User: The target is a putative nickel-responsive regulator from Archaea.

Target sequence: MRKFAVEQMVKITRVSLTLPQELLDELDRSLKAQNYSNRSEAIRDALRDFLASYKWRHELKGEIIGVMVLVYEHDVRGLTDTLIDIQHSSRGIMSTVQHVHIDAKNCLETSVVRGSAGEICKLVDRLGALRGVKQAKLVVVK

Starting binder sequence: SLEGYYSRQIRRLEREKAPLYAEIRRHERAGDDEGYQRIYNKAMPVMDEISEYKKAREEERARQ

Here is the predicted structure of the unmutated complex.
Amino acid sequence: MRKFAVEQMVKITRVSLTLPQELLDELDRSLKAQNYSNRSEAIRDALRDFLASYKWRHELKGEIIGVMVLVYEHDVRGLTDTLIDIQHSSRGIMSTVQHVHIDAKNCLETSVVRGSAGEICKLVDRLGALRGVKQAKLVVVK
Amino acid sequence: SLEGYYSRQIRRLEREKAPLYAEIRRHERAGDDEGYQRIYNKAMPVMDEISEYKKAREEERARQ
């Protein structure tokens, strides 16, 4: 929790969400461990982190070098074939893919990427939107 | 015709690709990371060739 003096109105908007029960249970268990007062406080922090990461990624310009990290469920129908097709078509910016089986259901893949920031960010967003992909992250090195 | 020739080569190569993808999926299910990587690398040249024939076919269509 960040402490500061505030002399301005903060506008609060009420929203309704639907979440998988298992995810909500994990959130509830973590509230106490992370010193959050309630679900709303934890969700606001998570949203700020998400938005900061998204904004930073989409403010990149020019040529970049980075590492792309992908976590996915390998039993999702068609996902593996789709990933391979996308990776092949992206070889202009994506190097050799390293594949590691994390557990019975999940795979980790990493690849060095080099090229236009716009093209790389599109690729990260495209991969992250595929059904069965749990994480798609970009770590910019240069 | 050249377009027809390119189409036949693409179909032949797609038939070669299919068992490679199937083998990749088998290694993935088995947790065999080295097998996955080996067949993945083997599939890339086949897919490169498909791409080249598709490009050649598109160029031939544009000439006609």

Model: All structures and outcomes here are computed predictions, with no experimental confirmation.

User: Does E28→K make the binder less effective at binding the target?

Model: Yes, it is predicted to be less effective. On the binder's first helix, lysine keeps glutamate's hydrogen bonds to target Y72, T80 and H101, but packs against Y72 and H99 in place of H74. Elsewhere, binder D33 gains a hydrogen bond to target H99, and binder K17 loses its salt bridge to target D85. A long, positive side chain may fit this site poorly. The starting design remains the current lead.

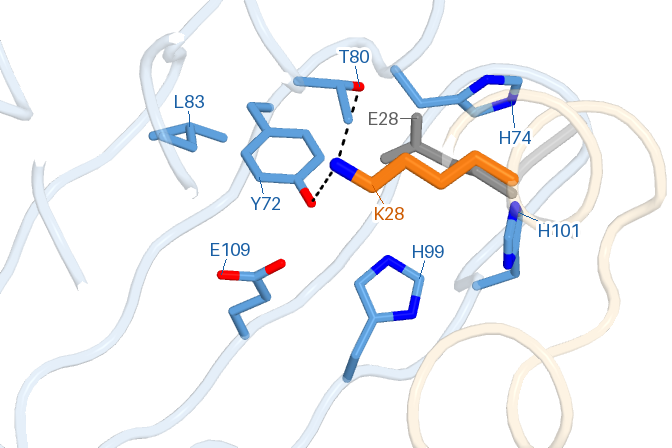
Binder E28→K near target Y72, H74, T80, H99 and H101, with the old side chain gray, the new one orange and target residues blue. Only one of the repeated predictions is pictured each time, with dashes for its possible hydrogen bonds; a bond that most other predictions lack is treated as absent in the text.

User: Does Y21→F bring stronger binding than the current lead?

Model: No, predicted binding matches the lead, so Y21 stays. This first-helix tyrosine rests against target D81 and I84 and hydrogen-bonds to D85. Phenylalanine keeps the packing without the bond, while binder M47 picks up contact with target D85. The hydroxyl appears dispensable.

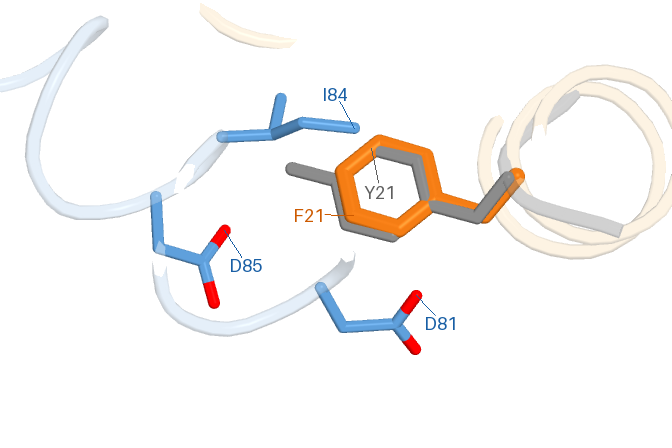
Binder Y21→F beside target D81, I84 and D85.

User: Is the M47→L variant worse at binding than the current lead?

Model: No, it is predicted to be better, and it becomes the current lead. Methionine on the binder's second helix touches target I84 and H88, whereas leucine touches only H88. The contacts alone don't explain the gain, though a less flexible hydrophobic side chain may cost less to hold in place.

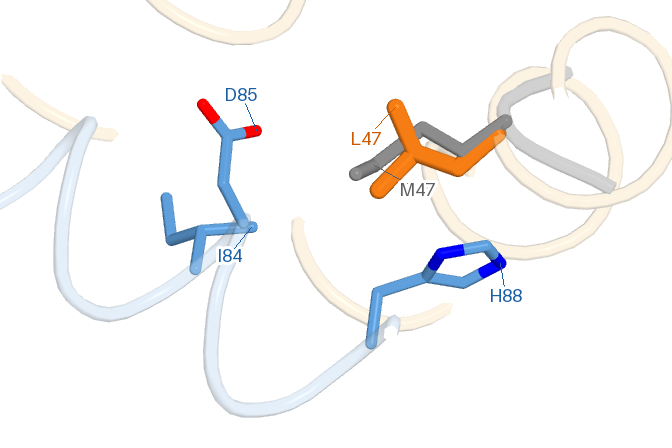
Binder M47→L beside target I84, D85 and H88.

User: Should the Y36→F variant be considered a downgrade?

Model: No, it is essentially a lateral move in the predictions, and Y36 stays. Either ring, projecting from the second helix, lies against target H99. Only tyrosine hydrogen-bonds to target E109, so that bond seems to contribute little.

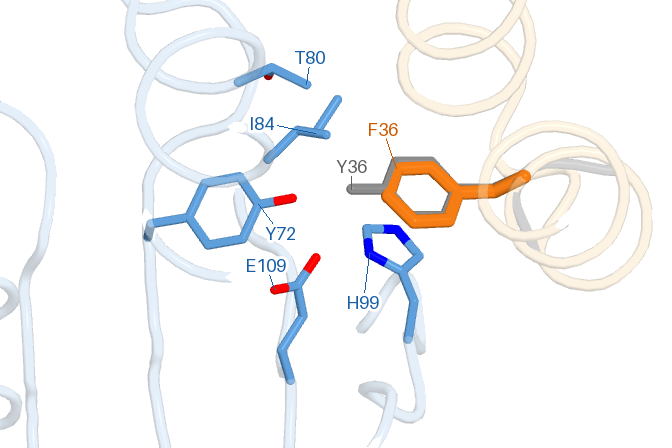
Binder Y36→F with target Y72, T80, I84, H99 and E109.

User: I only have budget for variants that improve binding. Does G4→E qualify?

Model: It qualifies, as predicted binding goes up. Neither residue at this early first-helix position makes steady contact with the target, so the interface offers no direct explanation. Glutamate favors a helix more than glycine does and may steady the binder's fold. E4 joins L47 in the current lead.

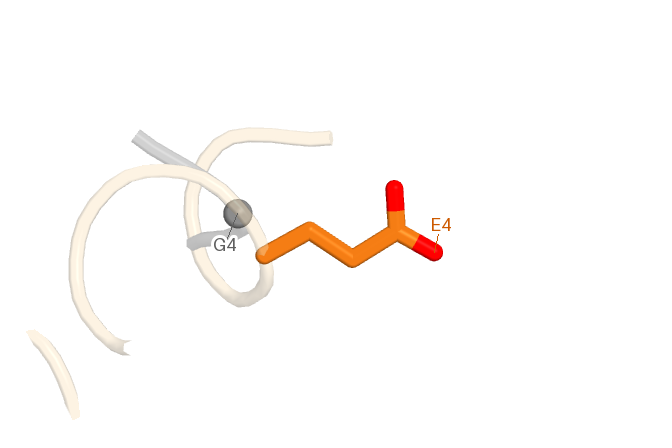
Binder G4→E, with no target residue close enough to be drawn.

User: What happens to binding when the binder carries K17→R?

Model: It is expected to stay level, and K17 is retained. Lysine on the first helix forms a salt bridge with target D85, while arginine, despite sharing its charge, only grazes that residue. This suggests the interface depends little on the bridge.

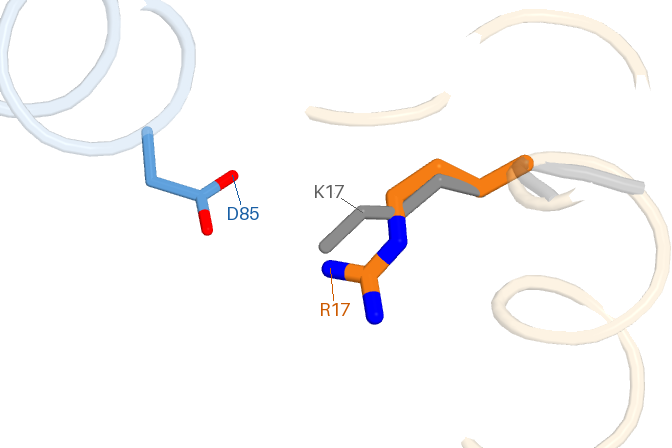
Binder K17→R near target D85.

User: Does E28→Q render the binder less effective?

Model: No, it is predicted to be more effective. Glutamine preserves the hydrogen bonds to target Y72 and T80 and the packing against H74, T80 and C107 that glutamate has in the lead, although the binder's backbone bond to target H101 goes. Since lysine also fared worse than glutamate, the site may prefer a neutral polar group of this shape to either charge. Q28 is carried forward with E4 and L47.

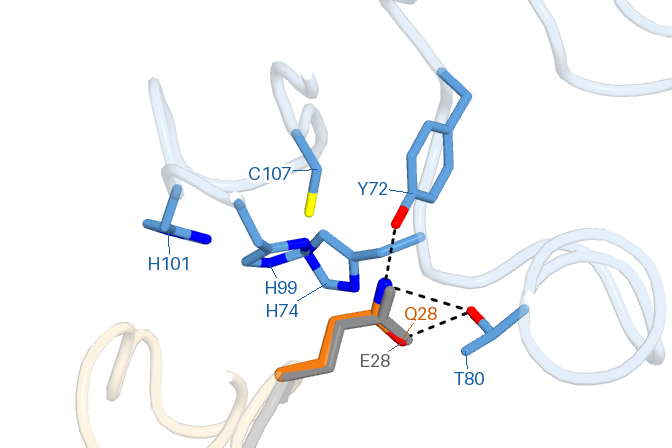
Binder E28→Q among target Y72, H74, T80, H99, H101 and C107.

User: Does Y21→K strengthen binding relative to this new lead?

Model: No, modelled binding weakens, so Y21 stays. Lysine still lies against target D81 and I84, bonds to the D81 backbone and forms a salt bridge with D85. Meanwhile, binder K17 loses its own bridge to that aspartate, and binder R25 loses its packing against target T80. Given that phenylalanine is tolerated, the broad aromatic surface probably matters more here than polar bonds.

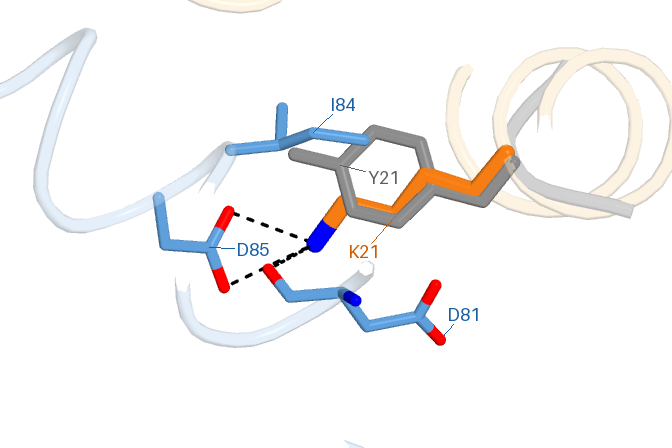
Binder Y21→K beside target D81, I84 and D85.

User: Is the N41→K variant a poorer binder than the current lead?

Model: No, it is predicted to be equivalent, and N41 remains. The second-helix asparagine only brushes target T96, and lysine finds no lasting partner. Binder M44 also loses contact with target R91 at no evident cost. Position 41 looks peripheral.

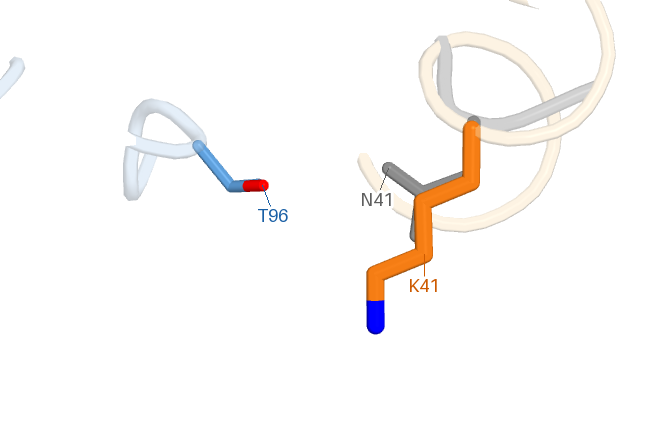
Binder N41→K near target T96.

User: Would D33→P count as a downgrade from the current lead?

Model: Yes, a predicted downgrade, so D33 stays. Near the start of the second helix, aspartate sits against target V100 and H101 and hydrogen-bonds to the H101 backbone. Proline touches target H99 instead. Its side chain cannot form hydrogen bonds, so the binder plausibly loses an anchor on this target strand.

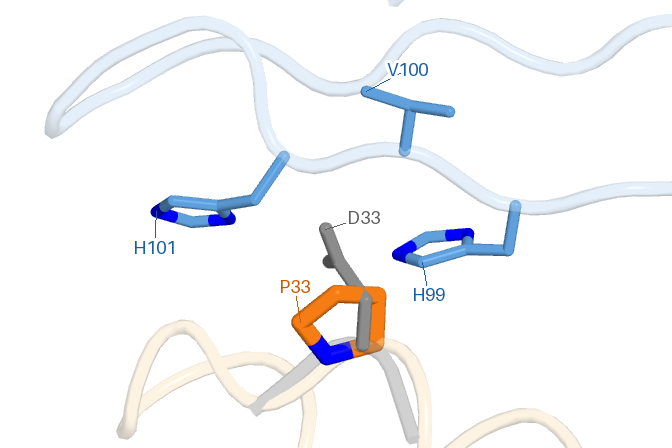
Binder D33→P beside target H99, V100 and H101.

User: Does Y40→F earn a place in a budget reserved for better binders?

Model: It doesn't, because computed binding goes down. Both rings reach from the second helix to target I84 and V97, but phenylalanine lacks the hydroxyl that bonds to target Q87. With the packing preserved, that bond is the likely difference, in contrast to the dispensable hydroxyls of binder Y21 and Y36. The lead keeps Y40.

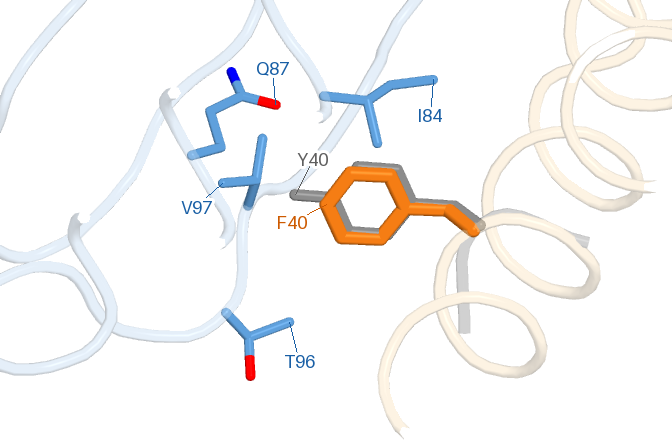
Binder Y40→F with target I84, Q87, T96 and V97.

User: How does binding respond to Q28→L?

Model: It is expected to deteriorate, so Q28 stays. Leucine still touches target H74 and T80 but gives up the C107 contact and the hydrogen bonds to Y72 and T80. Binder R25 also stops packing against target T80. New bonds to target H101, from the binder's backbone at 28 and from its D33, apparently cannot make up for the missing polar tip.

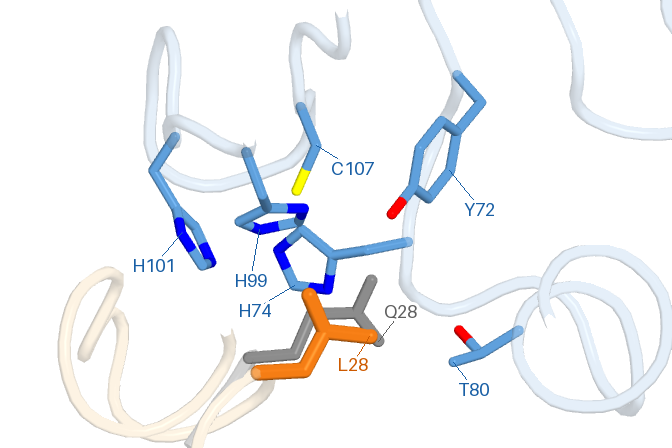
Binder Q28→L among target Y72, H74, T80, H99, H101 and C107.

User: Does K55→R leave the binder less effective?

Model: No, it is predicted to be equally effective. This position lies toward the end of the second helix, where neither residue steadily engages the target. A substitution that conserves the charge there would plausibly change little. K55 remains.

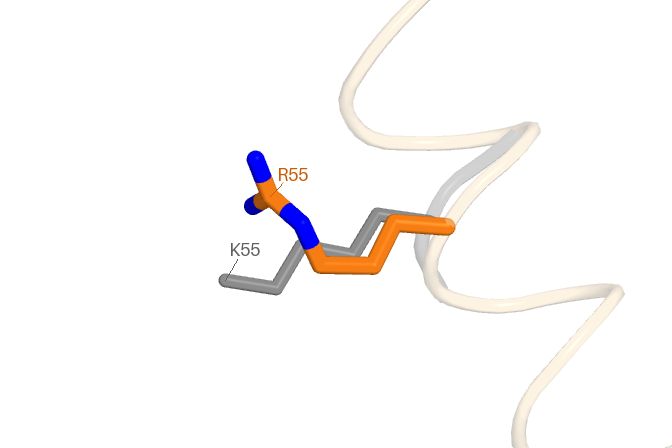
Binder K55→R, with no target residue near enough to show.

User: Does E34→A produce stronger binding than the current lead?

Model: No, modelled binding matches the lead, which keeps E34. Although this second-helix position is next to binder D33, neither glutamate nor alanine holds a contact with the target. Its negative charge seems unimportant to the interface.

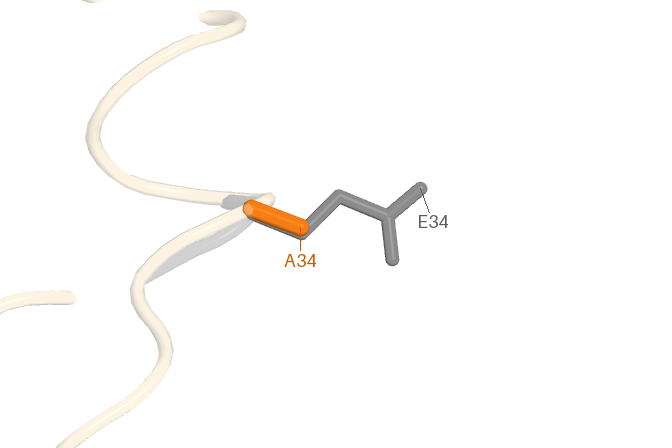
Binder E34→A, with no target residue within drawing range.

User: Does the Y40→L variant bind worse than the current lead?

Model: Yes, it is predicted to be worse, and Y40 stays. Leucine retains contact with target I84 but loses both V97 and the bond to Q87. Binder Q37 also loses its hydrogen bonds to the target backbone at V97 and H99, and binder M44 leaves target R91. Tyrosine's reach may both link the target's helix to its loop and help seat neighboring binder residues.

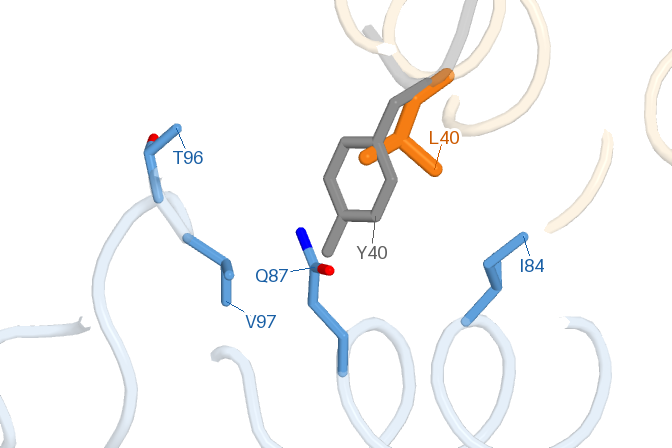
Binder Y40→L with target I84, Q87, T96 and V97.

User: Should I regard R25→P as a downgrade?

Model: Yes, the predicted downgrade is large, so R25 stays. Arginine lies against target T80 and forms a salt bridge with D81, while proline has no steady partner. Binder I24 shifts from target I84 to T80, binder Y40 loses its bond to target Q87, and binder M44 leaves target R91, though binder Q28 gains a backbone bond to target H101. Proline probably distorts the first helix, so the salt bridge's share of the loss cannot be separated out.

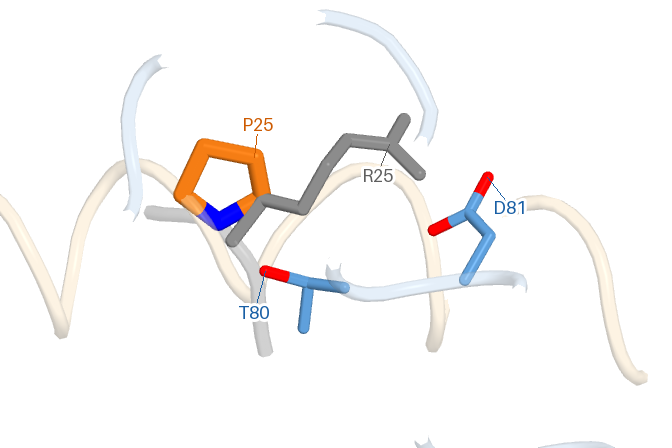
Binder R25→P near target T80 and D81.

User: If I pay only for improved binding, does D48→L qualify?

Model: It doesn't, as predicted binding drops, and D48 remains. This second-helix aspartate hydrogen-bonds to target H88 through both side chain and backbone, and pairs with the positive charge of target R91. Leucine scarcely reaches either, and binder M44 loses contact with both. Binder S51 and the L47 backbone gain bonds to target H88, but this patch appears to prefer an acidic partner.

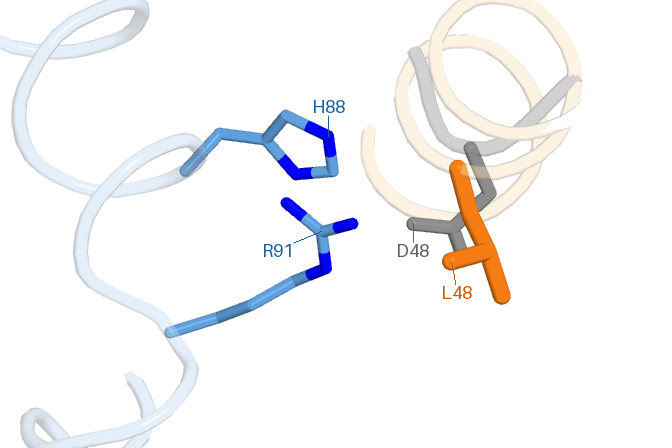
Binder D48→L beside target H88 and R91.

User: What happens to binding with Q28→H?

Model: It is predicted to deteriorate sharply, so Q28 stays. Histidine retains glutamine's contacts and adds packing against target Y72 and H99. The binder's backbone at 28 and its D33 also gain bonds to target H101. These contacts don't account for the loss. One possibility is that a rigid ring fits awkwardly among the target's own rings, where a flexible amide can adjust.

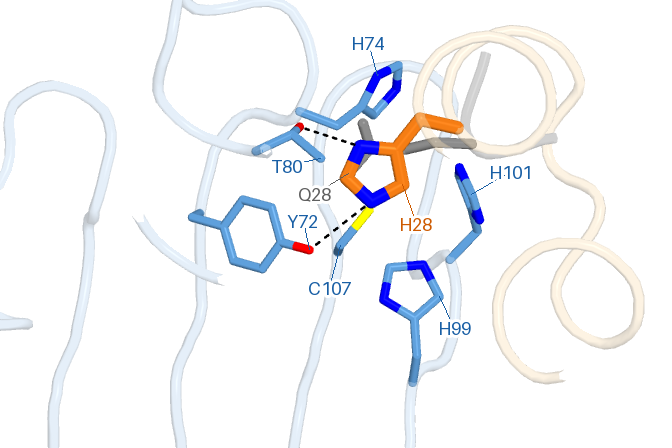
Binder Q28→H among target Y72, H74, T80, H99, H101 and C107.

User: Does Y36→N make the binder less effective?

Model: No, it is computed to be equally effective, and Y36 is kept. Asparagine still touches target H99 but loses the bond to E109. Elsewhere, binder R29 meets target H74, while binder D33 and the G31 backbone gain bonds to target H101. Either the ring is dispensable along with its hydroxyl, or these new contacts compensate.

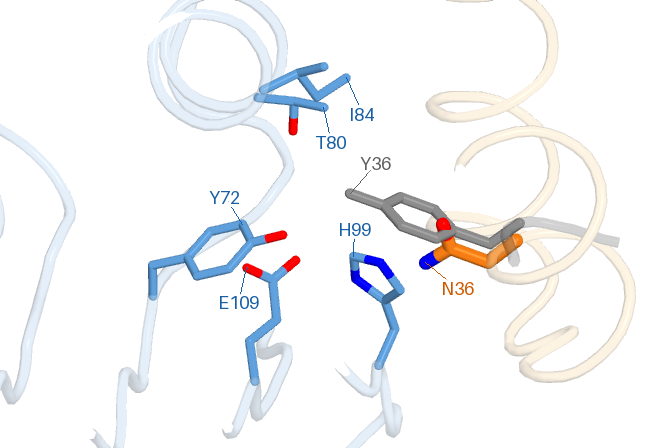
Binder Y36→N with target Y72, T80, I84, H99 and E109.

User: Which design ranks best overall?

Model: The one carrying G4→E, E28→Q and M47→L. Its predicted binding is far better than the starting design's, and its interface is modelled with confidence.

Its sequence is: SLEEYYSRQIRRLEREKAPLYAEIRRHQRAGDDEGYQRIYNKAMPVLDEISEYKKAREEERARQ

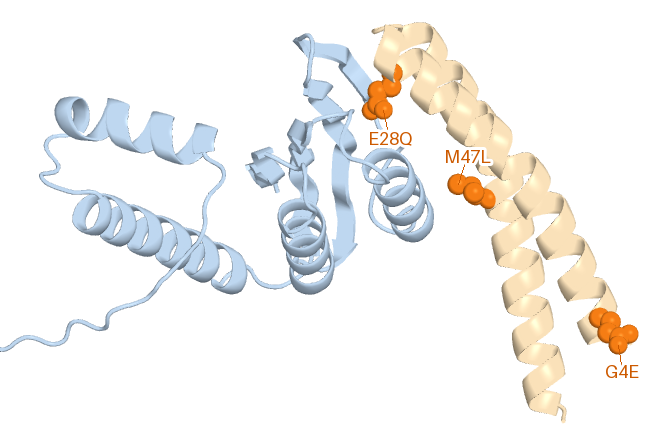
The whole final complex, with the target pale blue, the binder pale orange and the side chains from G4→E, E28→Q and M47→L as orange spheres.

User: What does this target want from a binder?

Model: The predictions favor hydrophobic packing around target I84, flanked by well-matched polar groups. On the binder's first helix, position 21 does best with an aromatic ring, either tyrosine or phenylalanine, against target D81 and I84. Arginine at binder position 25 suits target T80 and D81, although proline is the only comparison. At binder position 28, glutamine is preferred, offering a neutral amide to target Y72 and T80.

On the second helix, the predictions favor aspartate at 33 for the backbone of target H101, tyrosine at 40 for target I84, V97 and Q87, leucine at 47 against target H88, and aspartate at 48 for target H88 and R91. Binder I24, Q37 and M44 also line the interface, but no variant tests them directly. Away from the target, glutamate is favored over glycine at binder position 4, perhaps for helix stability. Binder positions 17, 34, 36, 41 and 55 tolerate the substitutions examined without predicted gain.

The predictions argue against proline at binder positions 25 and 33, lysine at 21, phenylalanine or leucine at 40, leucine at 48, and lysine, leucine or especially histidine at 28. They favor a side chain whose shape and polarity match its site, even over one that makes more contacts.